Nanobody mutations at the surface of an oxygenase ferredoxin

The target is the ferredoxin subunit of a non-heme iron oxygenase from a Gemmatimonadales bacterium: MSGDTVTGENWVRVAALSQCVESGCIHAVSPGGQDIVVIRWEDEIYALEDNCSHQDFPLSDGIVENGQIECVFHGAKFDVRSGKATQLPAIKPVRTYPVRIEGDEIFIQLD

The starting binder is a nanobody (VHH) of 124 residues: QVQLVESGGGLVQAGGSLTLSCVASGRIDDINYVGWFRQAPGKEREFVAAIHWIKGTTNYADSVKGRFTISRDDAKNTVYLQMNSLKPEETAVYYCAAAVVLRDPGSPELVIYWGQGTQVTVSS

Computed backbone of the complex, before any changes:
């Protein structure tokens, strides 16, 4: 289907729910090659771009605590729900993705 | 609990090269990243380069891309920073740093260990 009406419905599988531990995160790659960090916090799943906007470190190499993900080396933190920067030196937000869970499969919505 | 010892600093002319070494010891199995920072007189410490301890993936500050290379010798627990085409403004104390990520449930922690620093002086 070349250029057809798959609009706003671009859901892609990125990870299994069984891979996600509470207060943890994993690195995943979308079929299109986007690096995604998948986060489990208080039994909810969140997906962000896996790039610390401050220094280009993978966020998946950091830690999840208090609803935030902290980048390695710089103390930059981002809200896992909104991707907004919550602690300097982070200023720019990171992109978030809508999440849908079907059974053990985690899907995110690209554009 | 991680100890870092730097070496290789010194005086070099602009356009020259130096290799810095950082030897890690102690609880090195907990290391996530090892990297280099530098601090010039009157300036804040700034990131230079890092390498993931296991994956070997690298990160560089924009100002050093293409001129500096970070690498690891697993057998010696040593991280190297090869610095080529050095500029006078890169005169600074260079510090090795290790990031340790402790992922204990309910108590995750990110700790940075620092070396003593080594002076690099780039003369014009």

The site is a hydrophobic patch with acidic edges. Target loops present Phe57, Val72, Phe73 and His74, a strand adds Ile63, and around them lie Asp56, Asp61 and Glu70. The nanobody covers the aromatic rings with Tyr33 from CDR1, Ala50 and Asn59 from CDR2, and the framework residues Phe37 and Phe47. Its Tyr33 and Lys55 both engage target Asp61, while CDR3 lies across target Ile63, Glu70, Val72 and Phe73.

Numbering runs sequentially along each chain, without an antibody scheme. All structures and binding effects described here are computed predictions, and none has been measured. Each variant is made from the best design so far, called the parent sequence, and every mutation is in the binder.

1. Glycine 35 to leucine, together with leucine 110 to alanine, is predicted to bind far worse than the starting sequence. In the parent, Gly35 of CDR1 just grazes target Phe73, and Leu110 of CDR3 rests against target Ile63, Glu70 and Val72. The variant cannot be placed reliably on the target, so crowding at 35 and lost hydrophobic cover at 110 are only possible explanations.

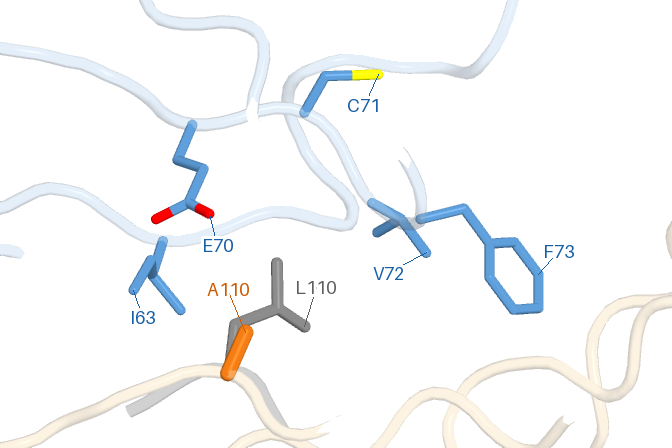
Leucine 110 to alanine, overlaid on the parent's pose, with the old side chain gray, the new one orange and target residues including Ile63, Glu70 and Val72 blue. In every panel, a dashed line is a polar contact in that particular model; the text follows the consensus of the predictions, so the two can differ.

2. Asparagine 59 to valine, in CDR2, is expected to enhance affinity, and this variant becomes the parent sequence. Asn59 hydrogen-bonds to the backbone of target Asp56 and touches Phe57, whereas valine gives up the bond and packs against both residues. Target Asp56 also gains a salt bridge with binder Lys65, though the like-charged binder Asp62 comes close too. Nonpolar packing and the new ion pair may together outweigh the lost bond.

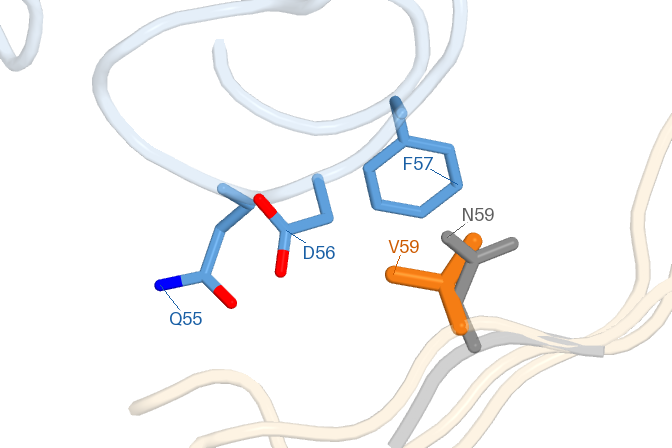
Asparagine 59 to valine, beside target Gln55, Asp56 and Phe57.

3. Three CDR3 mutations, alanine 97 to glutamate, alanine 98 to lysine and leucine 110 to proline, are predicted to diminish binding sharply. Ala97 contacts target Phe73 and Ala98 brushes it, while Leu110 meets target Ile63 and Glu70. No dependable complex emerges. Charges beside an aromatic patch could be costly to bury, and proline could distort the loop.

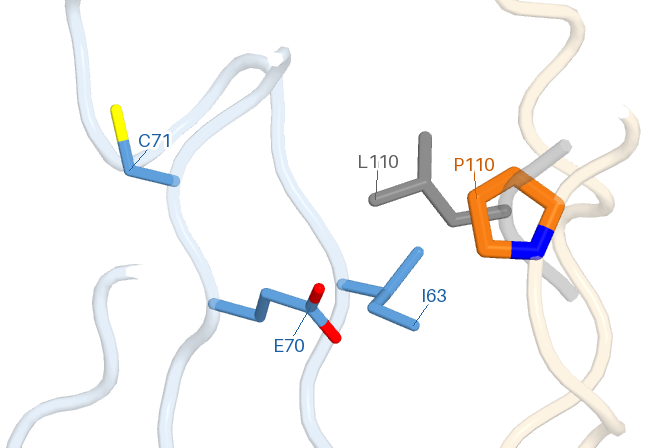
Leucine 110 to proline, overlaid on the parent's pose near target Ile63, Glu70 and Cys71.

4. With alanine 97 to methionine and leucine 102 to tyrosine, the nanobody is expected to be a weaker binder. Met97 still touches target Phe73, and position 102 makes no lasting contact in either form. Elsewhere, binder Ile112 leaves target Phe73 and Leu110 leaves target Glu70, although the unfavorable approach of binder Asp62 to target Asp56 also disappears. The larger side chains may be shifting CDR3.

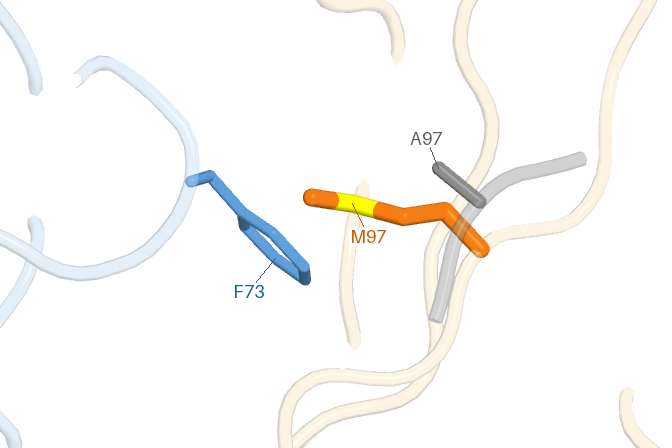
Alanine 97 to methionine, next to target Phe73.

5. Combining tyrosine 33 to leucine, glycine 35 to serine and glycine 106 to leucine is expected to hurt badly. Tyr33 sits among target Phe57, Val72 and Phe73 and hydrogen-bonds to Asp61, while the two glycines make little or no contact. Loss of the ring and its hydroxyl is the natural suspect, but the variant's placement is uncertain and the mutations are not separated.

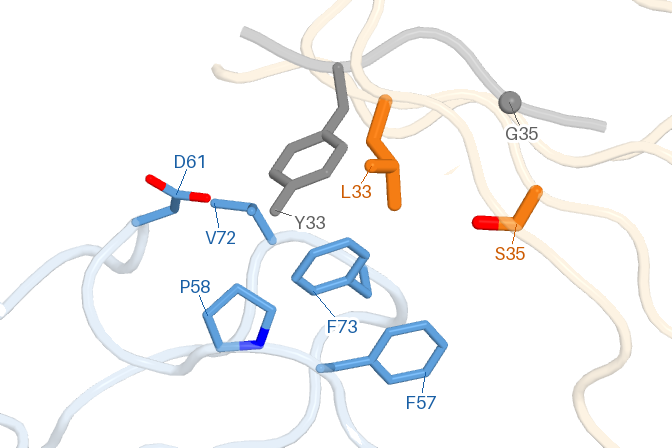
Tyrosine 33 to leucine and glycine 35 to serine, with target Phe57, Asp61, Val72 and Phe73.

6. The variant with alanine 50 to leucine, lysine 55 to asparagine and glutamate 109 to glutamine is predicted to bind much worse. In the parent, Ala50 fits against target Phe57 and Phe73, Lys55 pairs with target Asp61, and Glu109 skims target Ile63. There is no trustworthy new pose, but leucine may overfill the space by the rings, and neutral asparagine cannot form a salt bridge.

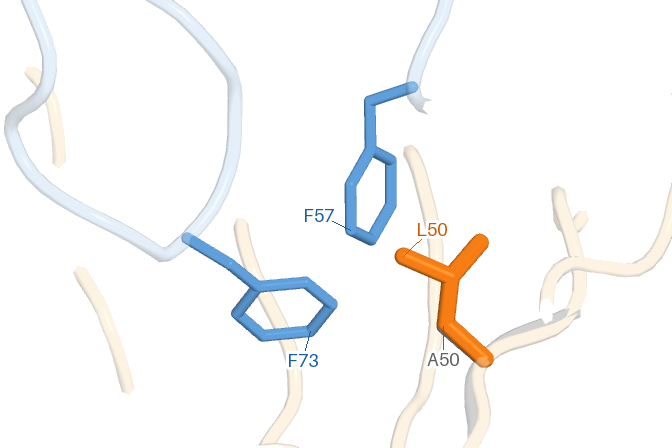
Alanine 50 to leucine, superimposed on the parent's pose by target Phe57 and Phe73.

7. Valine 59 to phenylalanine, valine 101 to serine and leucine 110 to valine are together expected to reduce affinity greatly. The parent's Val59 lies against target Asp56 and Phe57, and Val101 and Leu110 share target Ile63. The variant has no well-defined binding mode. It adds bulk on one side of the site and thins the hydrophobic cover on the other, and either could matter.

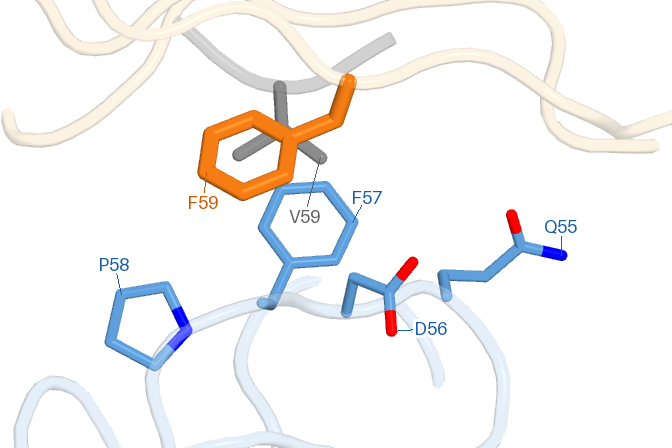
Valine 59 to phenylalanine, near target Gln55, Asp56, Phe57 and Pro58.

8. Changing aspartate 30 to isoleucine, valine 59 back to asparagine and leucine 110 to arginine is predicted to diminish binding severely. Position 30 stays off the target, and Asn59 recovers its bond to the backbone of target Asp56. Arg110 forms a salt bridge with target Glu70 and touches Val72, but abandons Ile63. The reversal at 59 probably explains some of the loss, and the ion pair may be poor compensation for leucine's packing.

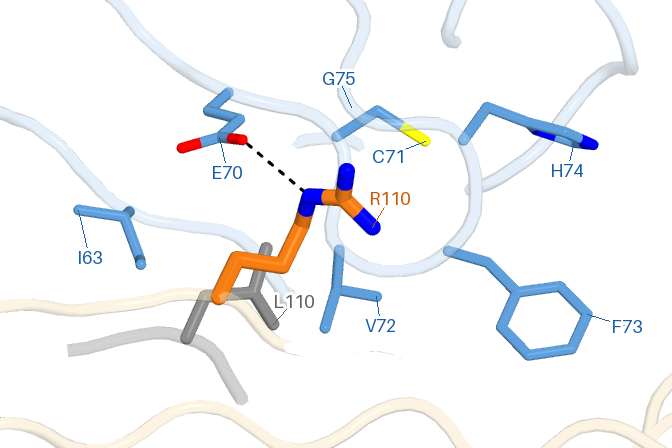
Leucine 110 to arginine, among target residues including Ile63, Glu70 and Val72.

9. Proline 108 to asparagine with isoleucine 112 to threonine, both in CDR3, is predicted to boost binding, and both are carried forward. Pro108 simply leans on target Ile63 and Glu65. Asn108 keeps the Ile63 contact, hydrogen-bonds to the backbone of target Ser23 and Val64, and bonds to Glu65 through its own backbone. Thr112 stays on target Phe73, and Val59 now reaches target Gln55. The new hydrogen bonds are an attractive explanation, though the threonine may contribute.

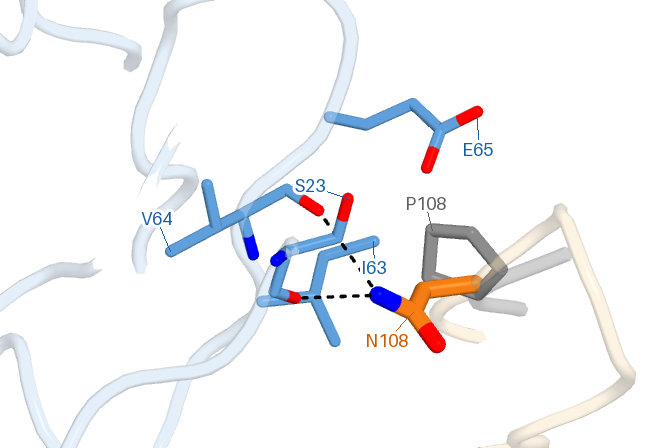
Proline 108 to asparagine, with target Ser23, Ile63, Val64 and Glu65.

10. Isoleucine 28 to threonine, asparagine 32 to alanine and lysine 55 to arginine are jointly expected to help, and all three enter the parent sequence. Position 28 has no steady contact, Ala32 drops the asparagine's glancing contact with target Asp61 and Val72, and Arg55 retains the salt bridge to Asp61. A guanidinium group can pair well with a carboxylate, but the contacts do not really explain the gain.

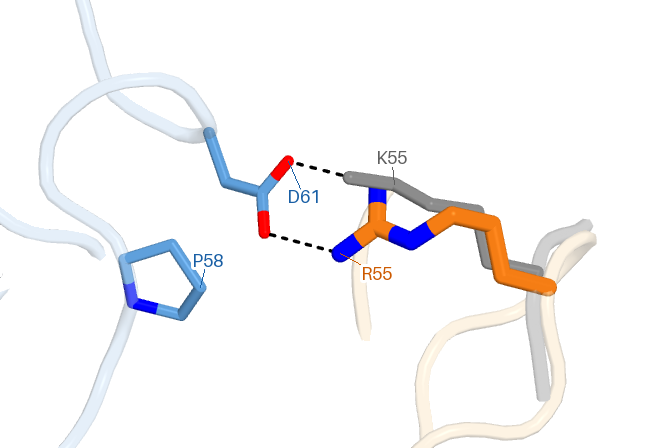
Lysine 55 to arginine, beside target Pro58 and Asp61.

11. A variant carrying tyrosine 33 to arginine, alanine 50 to leucine and leucine 110 to isoleucine is expected to be a far weaker binder. It alters the ring at the center of the site, the small residue against target Phe57, and the side chain spanning target Ile63, Glu70 and Val72. With no convincing pose, I can only suggest that charge and bulk fit poorly by the target's phenylalanines.

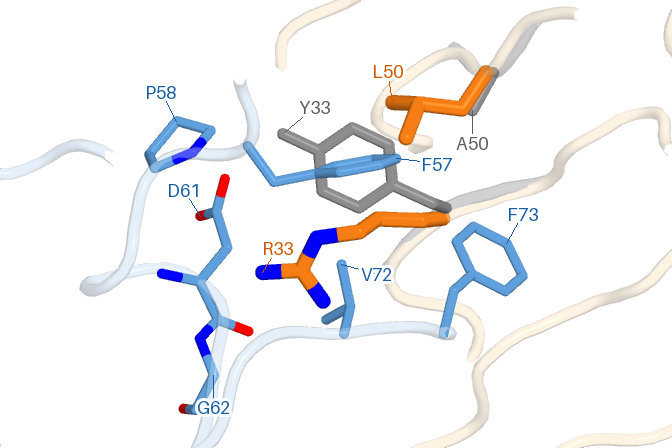
Tyrosine 33 to arginine and alanine 50 to leucine, overlaid on the parent's pose with target Phe57, Asp61, Val72 and Phe73.

12. Alanine 99 to phenylalanine plus asparagine 108 to glutamine is predicted to bind far worse. Phe99 touches target Val72 and Phe73 as alanine does, but binder Ala97 and Thr112 both lose Phe73. Gln108 keeps the bond to target Ser23 and the contact with Ile63, yet loses the bond to Val64. The ring may displace its CDR3 neighbors, and the longer amide may be unable to bridge both backbone sites.

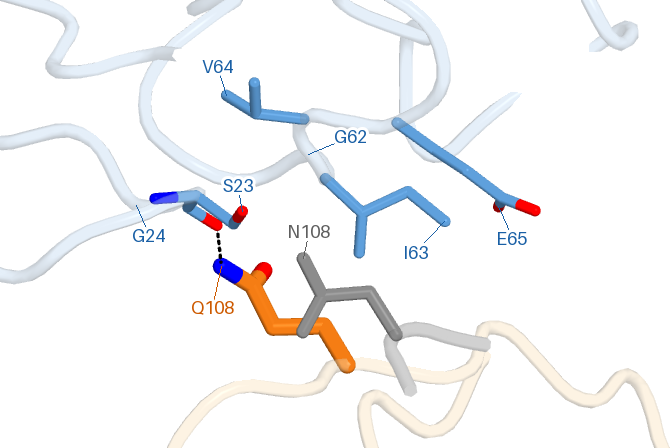
Asparagine 108 to glutamine, near target Ser23, Ile63, Val64 and Glu65.

13. Pairing tyrosine 33 to phenylalanine with leucine 110 to tyrosine is expected to reduce affinity steeply. The first removes the hydroxyl that bonds to target Asp61, and the second puts a large ring where leucine fits against target Ile63, Glu70 and Val72. The modelled complex is too uncertain to show which matters more.

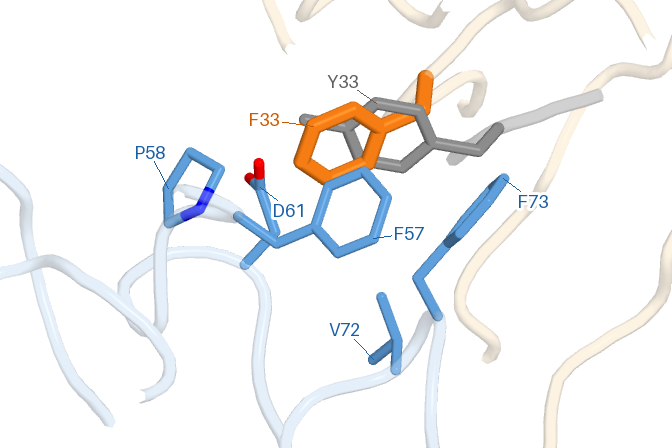
Tyrosine 33 to phenylalanine, with target Phe57, Asp61, Val72 and Phe73.

14. Tyrosine 33 to phenylalanine, now with arginine 55 to leucine and glutamate 109 to phenylalanine, is expected to hurt a great deal. Phe33 preserves the tyrosine's packing but lacks its hydrogen bond to target Asp61, and Leu55 loses the salt bridge to that same residue. Position 109 remains marginal at target Ile63. Asp61 is thus still covered but deprived of these polar partners, a plausible source of the penalty.

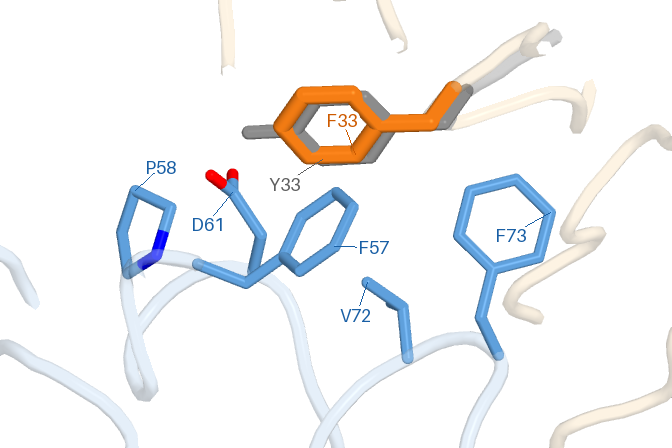
Tyrosine 33 to phenylalanine, amid target Phe57, Pro58, Asp61, Val72 and Phe73.

15. Glycine 35 to aspartate, arginine 103 to proline and leucine 110 to phenylalanine are predicted to diminish binding drastically. In the current parent, Arg103 of CDR3 hydrogen-bonds to the backbone of target Ser60 and Gly62, and proline has no donor to do the same. A carboxylate near target Phe73 and a bulkier residue at 110 could add to the cost, but no reliable pose is available to check.

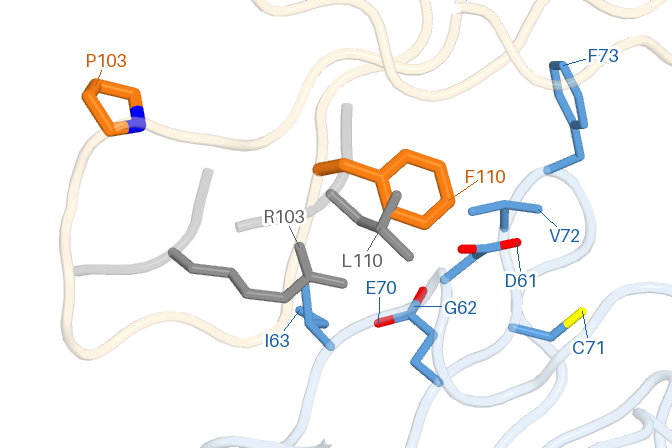
Leucine 110 to phenylalanine and arginine 103 to proline, laid onto the parent's pose near target Gly62, Ile63, Glu70 and Val72.

16. Alanine 50 to histidine, alone, is predicted to bind much worse. The alanine's methyl group sits against target Phe57, and with histidine there the nanobody has no credible placement. Since nothing else changes, this suggests a space too tight for a large polar ring. A size limit would also fit the two variants containing Leu50.

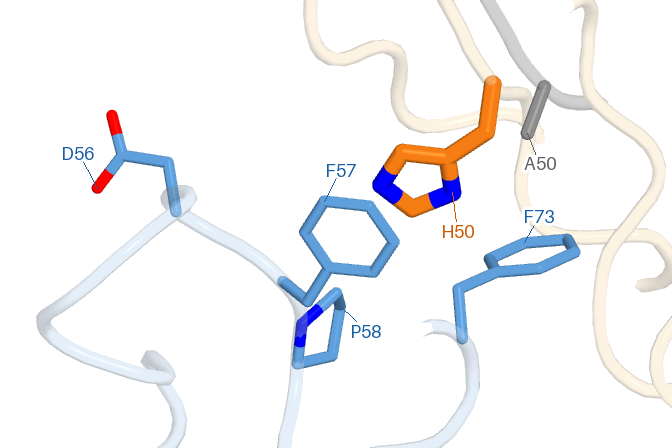
Alanine 50 to histidine, by target Asp56, Phe57, Pro58 and Phe73.

17. With valine 59 to asparagine, arginine 103 to lysine and asparagine 108 to proline, the nanobody is expected to be a much weaker binder. The mutations replace the valine lying along target Gln55, Asp56 and Phe57 and both CDR3 residues that hydrogen-bond to the target's backbone. The new geometry is unresolved, so the part played by the seemingly conservative lysine is unknown.

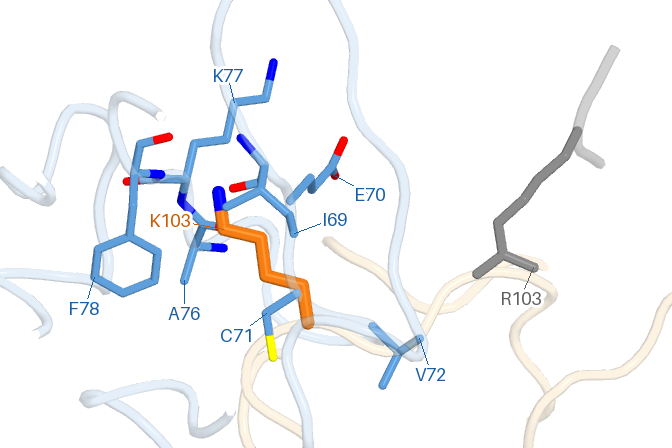
Arginine 103 to lysine, superimposed on the parent's pose, with target residues including Glu70, Val72 and Lys77.

18. Reverting arginine 55 to lysine and valine 59 to asparagine is expected to reduce affinity. Lys55 keeps the salt bridge with target Asp61. Asn59 still touches target Phe57, but trades packing on Gln55 and Asp56 for a hydrogen bond to the Asp56 backbone. This agrees with the preference for valine in variant 2, while leaving arginine's own contribution open.

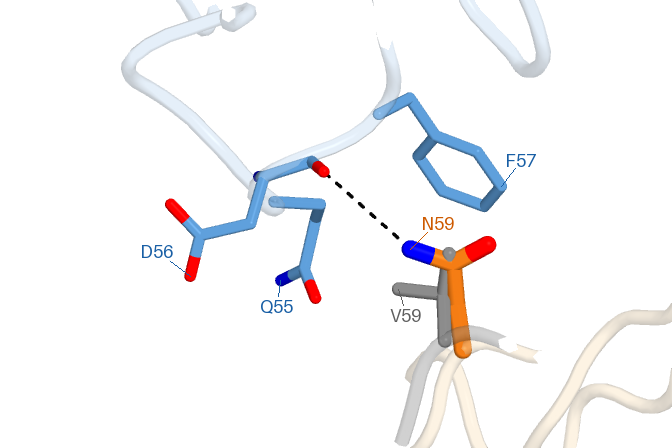
Valine 59 to asparagine, beside target Gln55, Asp56 and Phe57.

19. The single mutation of threonine 112 to phenylalanine is predicted to bind far worse. Phe112 reaches target Val72 as well as Phe73, and binder Phe47 and Ala50 pick up Phe73 too. However, Ala97 loses target Phe73 and Ala99 loses target Val72. The ring may wedge that stretch of CDR3 away, so the added contacts need not mean a better fit.

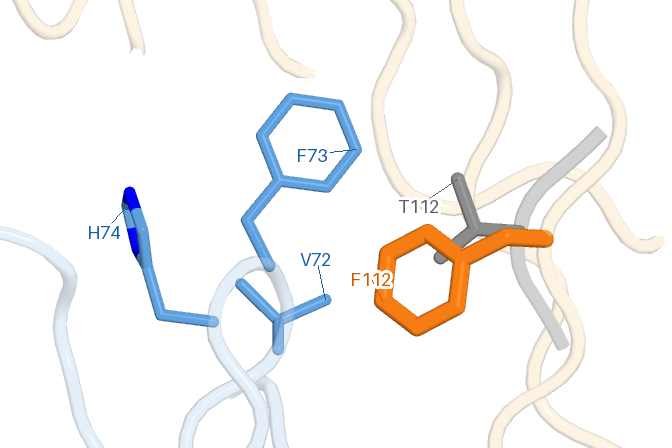
Threonine 112 to phenylalanine, near target Val72, Phe73 and His74.

The best design overall is variant 10, which is predicted to bind far better than the start and has a confidently modelled interface. It carries Thr28, Ala32, Arg55, Val59, Asn108 and Thr112.

Its sequence is: QVQLVESGGGLVQAGGSLTLSCVASGRTDDIAYVGWFRQAPGKEREFVAAIHWIRGTTVYADSVKGRFTISRDDAKNTVYLQMNSLKPEETAVYYCAAAVVLRDPGSNELVTYWGQGTQVTVSS

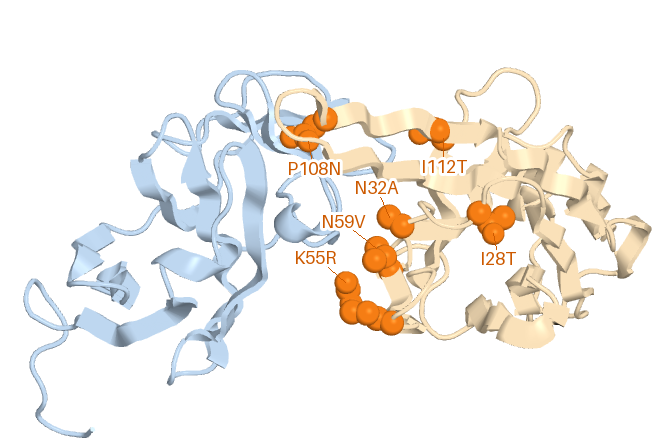
The whole final complex, with the target pale blue, the binder pale orange and the side chains that differ from the start as orange spheres.

The predictions favor a binder that covers target Phe57, Val72 and Phe73 with a few aromatic rings surrounded by small side chains. Tyr33 and the framework's Phe37 and Phe47 supply the rings, although those two phenylalanines are never varied. Alanines at 50, 97 and 99 and threonine at 112 fill in around them. Valine is preferred to asparagine at 59, and leucine at 110 covers target Ile63, Glu70 and Val72. Every variant replacing that leucine is predicted to bind far worse, though always alongside other mutations.

Around this core, the favored design supplies well-placed hydrogen-bond donors. The Tyr33 hydroxyl and a positive residue at 55 meet target Asp61, Arg103 meets the backbone of target Ser60 and Gly62, and Asn108 meets that of target Ser23 and Val64. The clearest things to avoid are histidine at 50 and phenylalanine at 112, each unfavorable alone. The combined mutations also argue, less directly, against bulk or charge at 35 and 97, a large ring at 99, and leaving target Asp61 without polar partners.